The starting design is an antibody Fv, a heavy-chain variable domain paired with a light-chain one, and the model cannot settle on how it sits against its target, prefoldin subunit 1 from Pentapetalae. Every structure and outcome here is a computed prediction, and none has been measured in a laboratory.

Target sequence: MATTLSSSSAAAAMADSTQSLLKQVRSHEVSIAELSALSSSRTVYQKNGNIFFRTSVQQATASEKKQLDTLKAKLQKLNPAN

Starting design: VH: EVQLVESGGGLVQPGGSLRLSCAASGFTLGDYIIHWVRQAPGKGLEWVASIFAGPGDPSYADSVKGRFTISADTSKNTAYLQMNSLRAEDTAVYYCARGNITGVITHGSYFGYWGQGTLVTVSS VL: DIQMTQSPSSLSASVGDRVTITCRASQSVSDLLAWYQQKPGKAPKLLIYSADYLQSGVPSRFSGSRSGTDFTLTISSLQPEDFATYYCQQYYSTSLTFGQGTKVEIK

Predicted starting complex, target first:
């Protein structure tokens, strides 16, 4: 069941969720731009849980782009055209 | 609360050596990139060196390559800057700073947390 | 290396004024630009990252914007505690560079 909120409370909750997602989108956009400045041979680390995992610029970029696409899809669902 | 405390500054003659320390608390050093940034008296900010503190992967500004060594001891939660062959133009307040970490670590970052700085004076 | 040119080098303004500081990159840095505030005898403090994201705890009177290689820091209504030197910094390159600083003095 969806949360039963008043219309003004629902609008406020949707605005907070949208703002949180926009911040996450920006964080991934920053990460992708940062990775694009590196040569393919540069050492990159990604945090997974409590461990830093050595990876390539290519793999890190692909992972960030996939996460960005997921977040953009969430934004579209929060603000449907219909 | 995140804290960075620099120490080891002082007066040293040209050609001398000095080791700076950056003691970290409130976070695990090995999860972050640590940077050194310096500021000559009355001047602007200049990046000096960075290290991926966990893996121990350093980088340096051209002005200090071959003379300075950045390192990290994760067991002491402390980063270091070994400065050799010091010159008058190395006179500055030296800050350590923590880079951002949100899934990807690279050498290019902005500095969310800074220490108070330690003064290095290179003078005859 | 990417040169960051700030203007003006100094300015004087009254409490309540709108203050604008400009930083120009010698080449594209995307949105990878940060702004710092530094008060005399203190370490710099991060204000803005990614050109226009406000750091947590920074008052909303601070804002950033980008137009190509030109970046702007705006203080919408200057307060007495905003008396400081401001620096931009690009982090697009692995060789990090700062602007030369803008000193803001209150009349």

Residues are numbered sequentially along each chain, not by an antibody convention. Each mutant is built on the incumbent, the best design so far, and compared with it.

What happens with heavy-chain P55Y+H107W and light-chain S50D+Y53E?

Result: the mutant is less likely to bind, by the model. The swaps put larger aromatic rings in CDR-H2 and CDR-H3 and negative charges in CDR-L2. Neither design has a dependable placement on the target, so contacts cannot explain the decline. The starting design remains the incumbent.

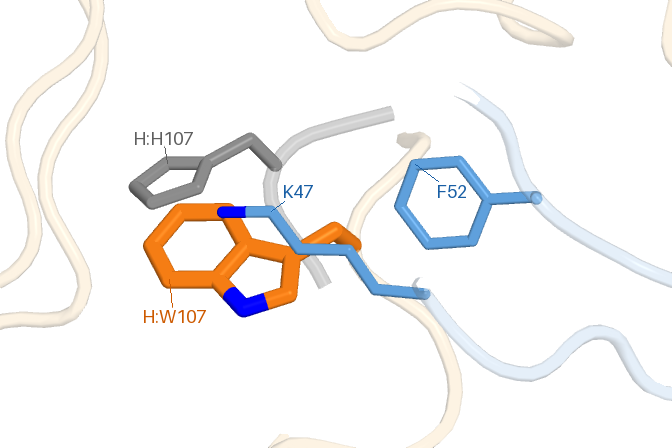
Heavy-chain H107W with target K47 and F52, the old binder laid onto the new pose; in close-ups the old side chain is gray, the new one orange and target residues blue. These views use one predicted model apiece and draw its polar contacts as dashes; only those that persist from model to model count as bonds in the text.

What does light-chain Y53W do on its own?

Result: predicted binding is about the same. The tyrosine in CDR-L2 has no reliable position, whereas the tryptophan lies against target R26 and V30 on a helix. A broad ring suits valine and the hydrocarbon stretch of arginine, but these contacts bring no overall advantage, and the swap is dropped.

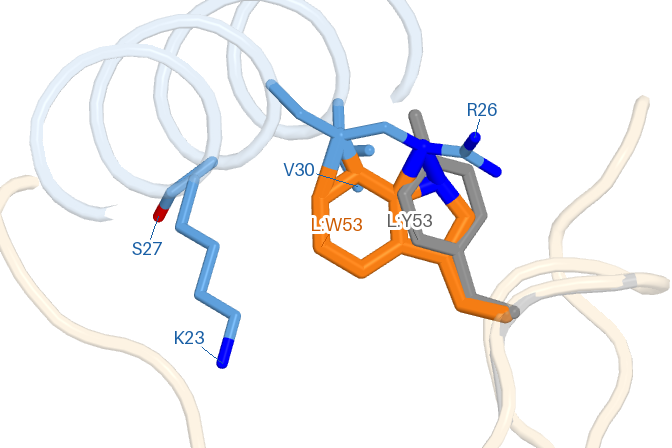
Light-chain Y53W with target K23, R26, S27 and V30, the old binder laid onto the new pose.

How does heavy-chain I101H+T106V, in CDR-H3, fare?

Result: the mutant is expected to be a stronger binder. Where the placement was uncertain, V106 now nestles against target L38 and V44, and H101 grazes target S27 and S31. Valine has threonine's shape with a methyl in place of the hydroxyl, which plausibly suits those greasy neighbours. The swaps are not tested separately, so neither gets sole credit. This becomes the incumbent.

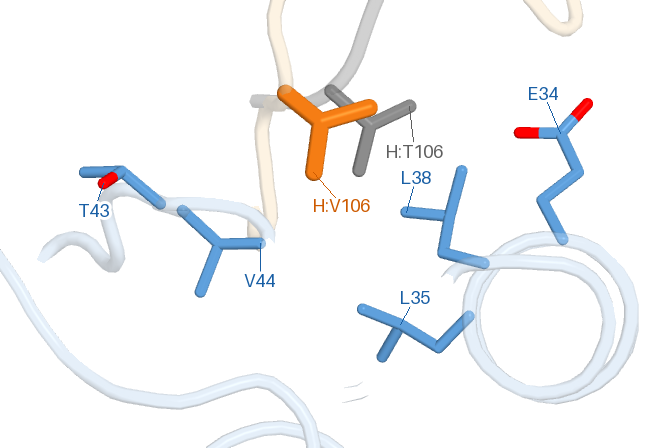
Heavy-chain T106V with target E34, L35, L38, T43 and V44.

What about the longer side chain of heavy-chain V104L?

Result: the modelled interface neither improves nor deteriorates appreciably. Valine at this CDR-H3 position touches target L35, Q46, A60 and E64, where helices and a strand meet. Leucine keeps Q46 and E64 but exchanges L35 and A60 for S31. The extra carbon seems to shift the packing without adding to it, and valine stays.

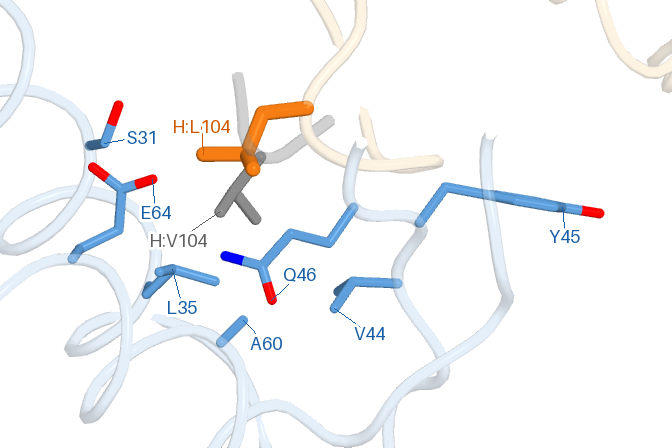
Heavy-chain V104L with target S31, L35, V44, Y45, Q46, A60 and E64.

Where does heavy-chain D31S+F52N+D57Y with light-chain S50A lead?

Result: predicted binding is far weaker. In the incumbent, heavy-chain D31 forms a salt bridge with target K47, heavy-chain F52 rests against target Y45 and F52, and heavy-chain D57 hydrogen-bonds to target Y45. Light-chain S50 hydrogen-bonds to target E34. The swaps remove the charges, ring and hydroxyl behind these contacts, and the mutant has no trustworthy pose. Which loss matters most is unknown, and none of the swaps is kept.

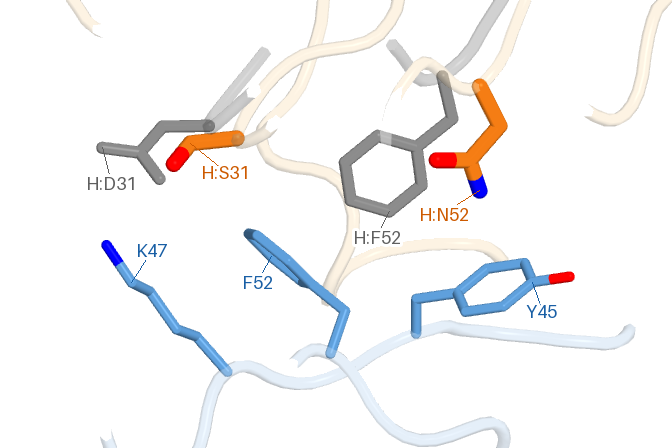
Heavy-chain D31S+F52N with target Y45, K47 and F52, the mutant laid onto the earlier design's pose.

And heavy-chain F52Y+Y110T with light-chain S30F+Y91D?

Result: this mutant is expected to be a much weaker binder. Its placement becomes uncertain, and it is discarded. Light-chain Y91, in CDR-L3, had leaned on target E34 and hydrogen-bonded to it; aspartate is shorter and could repel that glutamate. Heavy-chain F52 gains a hydroxyl where it had met the target's aromatic rings. Heavy-chain Y110 had only brushed target V30 and E34, as light-chain S30 had target A37. Charge repulsion is a reasonable suspect, but it is not isolated.

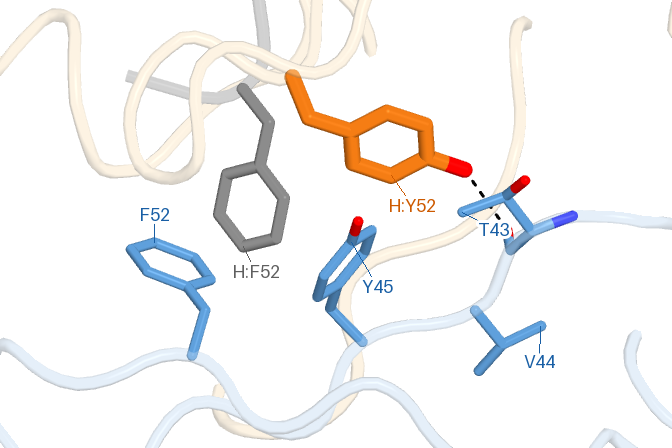
Heavy-chain F52Y with target T43, V44, Y45 and F52.

What follows from heavy-chain D57N+G103P and light-chain Y49R+Y92D?

Result: the combination is predicted to diminish binding. The model again loses hold of the pose. Heavy-chain G103 had skimmed target Y45, Q46, K47 and F52, and proline, rigid and lacking a backbone NH, may fit poorly beside these strands. Light-chain Y49, in the framework, had hydrogen-bonded to target R26 and covered V30; arginine there could bring like charges together. Also altered are heavy-chain D57, a partner of target Y45, and light-chain Y92, whose link to target R42 is a backbone hydrogen bond. Blame cannot be divided, and the incumbent stands.

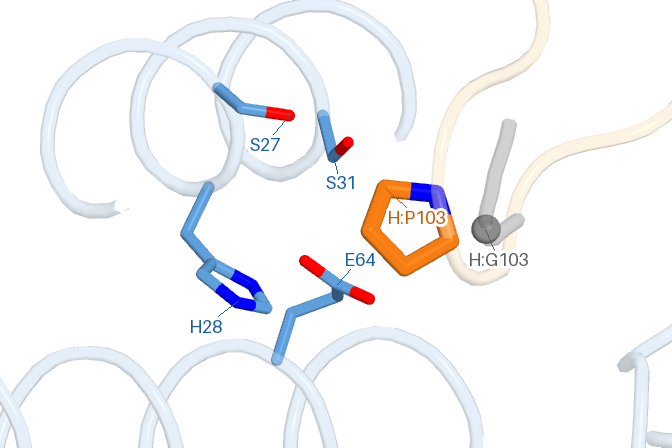
Heavy-chain G103P with target S27, H28, S31 and E64.

Does light-chain L54K, in CDR-L2, make a difference?

Result: predicted binding is essentially unchanged. Leucine is in marginal contact with target R26, and with lysine a backbone hydrogen bond to that residue appears. Such a bond need not depend on the side chain, which may be why lysine offers no advantage. Leucine stays.

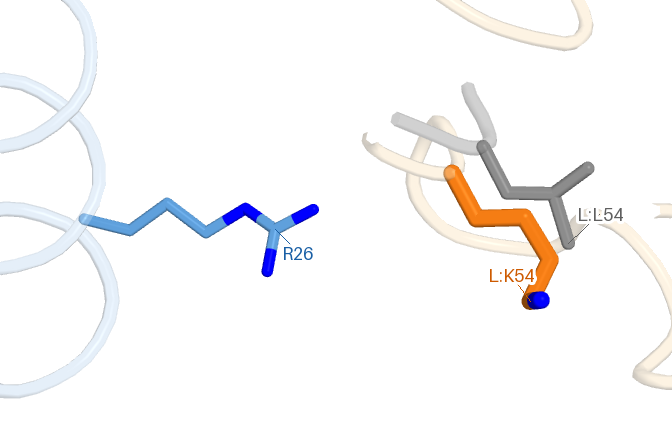
Light-chain L54K with target R26.

What comes of trimming a carbon from CDR-H3 with heavy-chain I105V?

Result: the swap is predicted to boost binding. Both residues make a backbone-to-backbone hydrogen bond with target Y45 and press against target F52, so the contacts do not explain the gain. Perhaps valine, which keeps the branching that favors an extended backbone, fits the space more comfortably. The mutant takes over as incumbent.

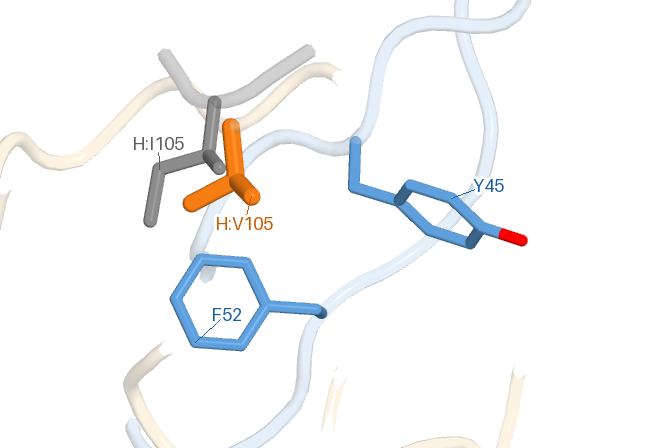
Heavy-chain I105V with target Y45 and F52.

What does a negative charge in CDR-H3 do, with heavy-chain H107D?

Result: the mutant is about as likely to bind as the incumbent, by the model. Histidine's backbone hydrogen bond to target R42, in a loop, gives way to a salt bridge. Nearby, heavy-chain H101 picks up target F52, while heavy-chain T102 meets target S27 and hydrogen-bonds to E64. Even with these additions there is no net gain, so histidine stays.

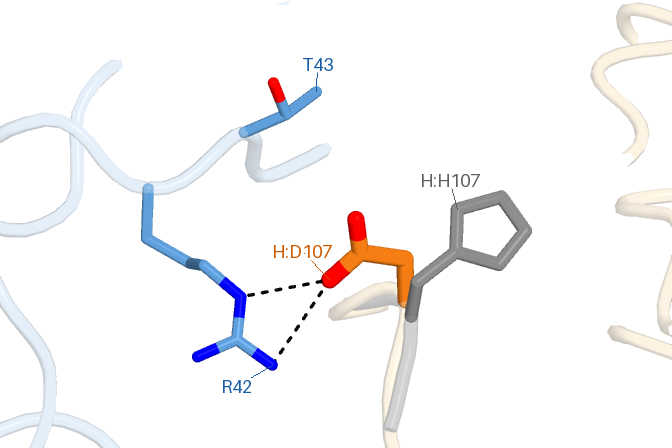
Heavy-chain H107D with target R42 and T43.

How does the design respond to heavy-chain G54A, in CDR-H2?

Result: the modelled interface deteriorates. Neither glycine nor alanine makes lasting contact with the target, yet heavy-chain V104 loses its contact with target Q46. The effect is presumably indirect, with the added methyl changing the shapes this version of the loop can adopt. The swap is not taken up.

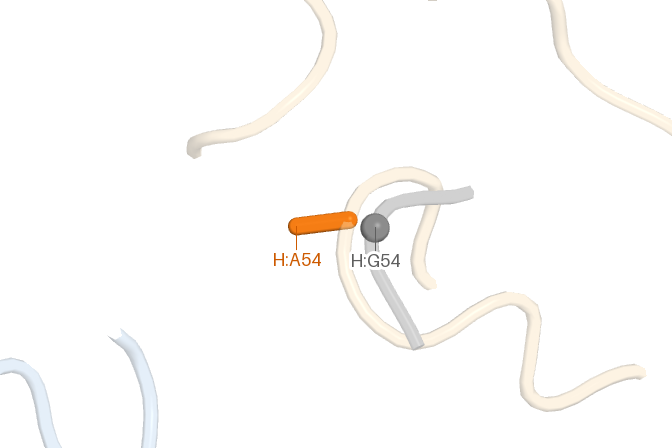
Heavy-chain G54A, with no target residue close enough to be drawn.

What if heavy-chain P55A+H107D are made together?

Result: predicted binding is weaker. Alanine in CDR-H2 lies against target Y45 just as proline does, and D107 has both the backbone hydrogen bond and a salt bridge to target R42. These contacts look no poorer and do not account for the decline. The incumbent holds.

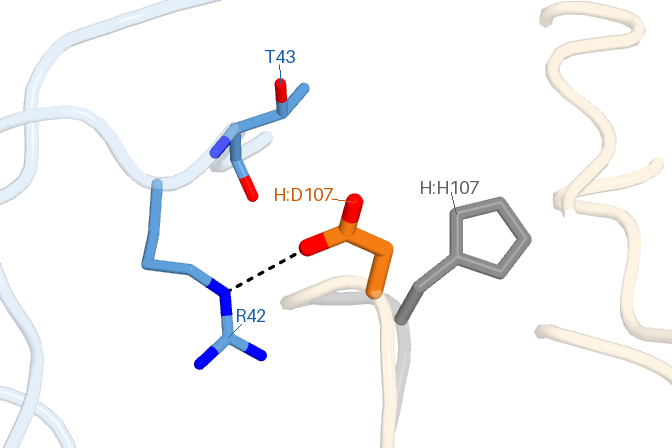
Heavy-chain H107D with target R42 and T43.

And heavy-chain P55A alone?

Result: the mutant is expected to bind about as well as the incumbent. Contact with target Y45 survives, and light-chain Y53 gains contact with target R26. The proline ring seems dispensable, which suggests that the previous decline involves D107 or the pairing of the swaps. Proline stays.

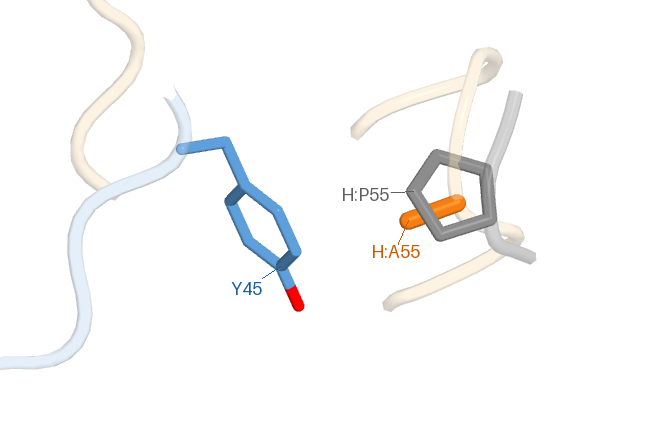
Heavy-chain P55A with target Y45.

What is the effect of heavy-chain I33F+G54A+G56N+P58T?

Result: the modelled interface improves. None of these CDR-H1 and CDR-H2 positions touches the target consistently, before or after. The gains appear elsewhere in the heavy chain: D57 settles against target Y45, H101 against target F52, and T102 against target S27. Replacing glycines and a proline may reshape CDR-H2 and reposition its neighbours. G54A was unfavorable alone, so the credit belongs to the set, which is carried forward whole.

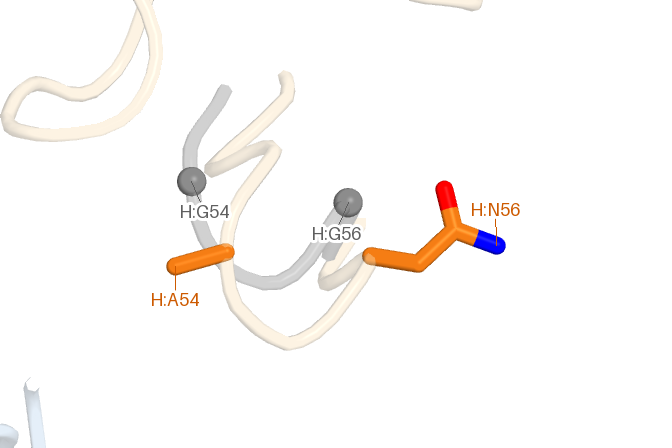
Heavy-chain G54A+G56N, with no target residue close enough to be drawn.

How does heavy-chain H107D fare on this incumbent?

Result: it is predicted to diminish binding. Histidine only brushes target R42 and T43, while aspartate again forms a salt bridge with R42. That bridge has now appeared in three mutants without a benefit. One possible reason is that pairing the charges barely repays the cost of drawing them away from water. Histidine is retained.

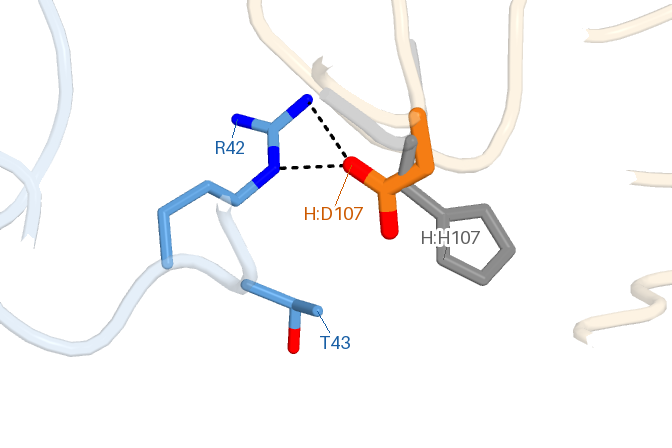
Heavy-chain H107D with target R42 and T43.

And how does heavy-chain P55A fare on the same incumbent?

Result: the mutant is more likely to bind, by the model. Alanine keeps proline's contact with target Y45, and heavy-chain V105 now packs against that tyrosine too. The swap was neutral earlier, so its value appears to depend on the remodelled surroundings, where releasing proline's constraint may let the loops close around Y45. It is kept.

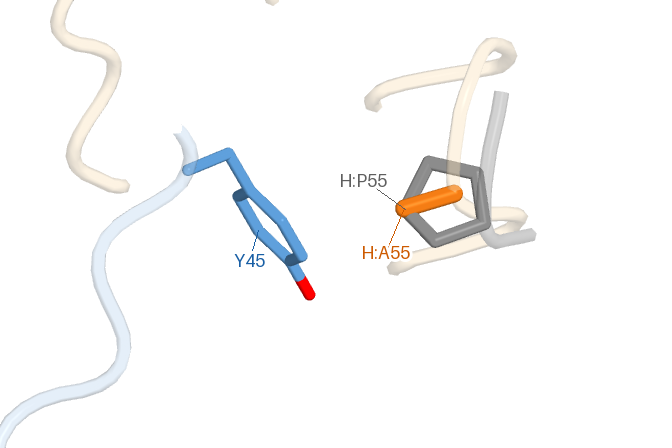
Heavy-chain P55A with target Y45.

That mutant is the best design overall. It carries heavy-chain I33F+G54A+P55A+G56N+P58T+I101H+I105V+T106V with the original light chain. Its modelled interface is confident, and predicted binding is far stronger than at the start.

Final design: VH: EVQLVESGGGLVQPGGSLRLSCAASGFTLGDYFIHWVRQAPGKGLEWVASIFAAANDTSYADSVKGRFTISADTSKNTAYLQMNSLRAEDTAVYYCARGNHTGVVVHGSYFGYWGQGTLVTVSS VL: DIQMTQSPSSLSASVGDRVTITCRASQSVSDLLAWYQQKPGKAPKLLIYSADYLQSGVPSRFSGSRSGTDFTLTISSLQPEDFATYYCQQYYSTSLTFGQGTKVEIK

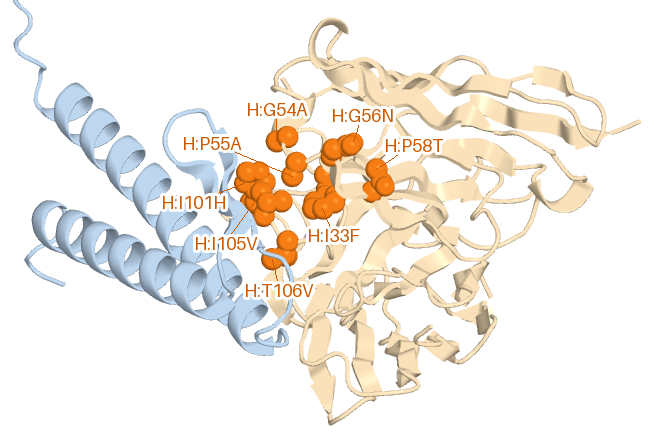
The whole final complex, with the target pale blue, the binder pale orange and side chains that differ from the start as orange spheres.

So what does this target want from a binder? The predictions favor a CDR-H3 that lies along the target's strand, with heavy-chain G103 and V105 making backbone hydrogen bonds to target K47 and Y45. They favor compact, nonpolar side chains here: heavy-chain V104 against target L35 and A60, V105 against target Y45 and F52, and V106 against target L38 and V44. Heavy-chain T102 adds a hydrogen bond to target E64.

Around the target's Y45 and F52, the preferred design places rings and small methyl groups, through heavy-chain F52, H101, A54 and A55. Heavy-chain D57 accepts a hydrogen bond from target Y45, and heavy-chain D31 pairs with target K47. On the helix, light-chain tyrosines supply both packing and hydrogen bonds: Y49 and Y53 cover target R26 and V30, and Y91 engages target E34.

The predictions discourage stripping these aromatic and acidic contacts, putting proline at heavy-chain 103, or facing target R26 or E34 with a like charge, though all those warnings come from combined swaps. Extra bulk at heavy-chain 104 or light-chain 53 brings no predicted gain, and aspartate at heavy-chain 107 is neutral at best. Small swaps in CDR-H2 need judging in context, since their predicted value changes with the residues around them.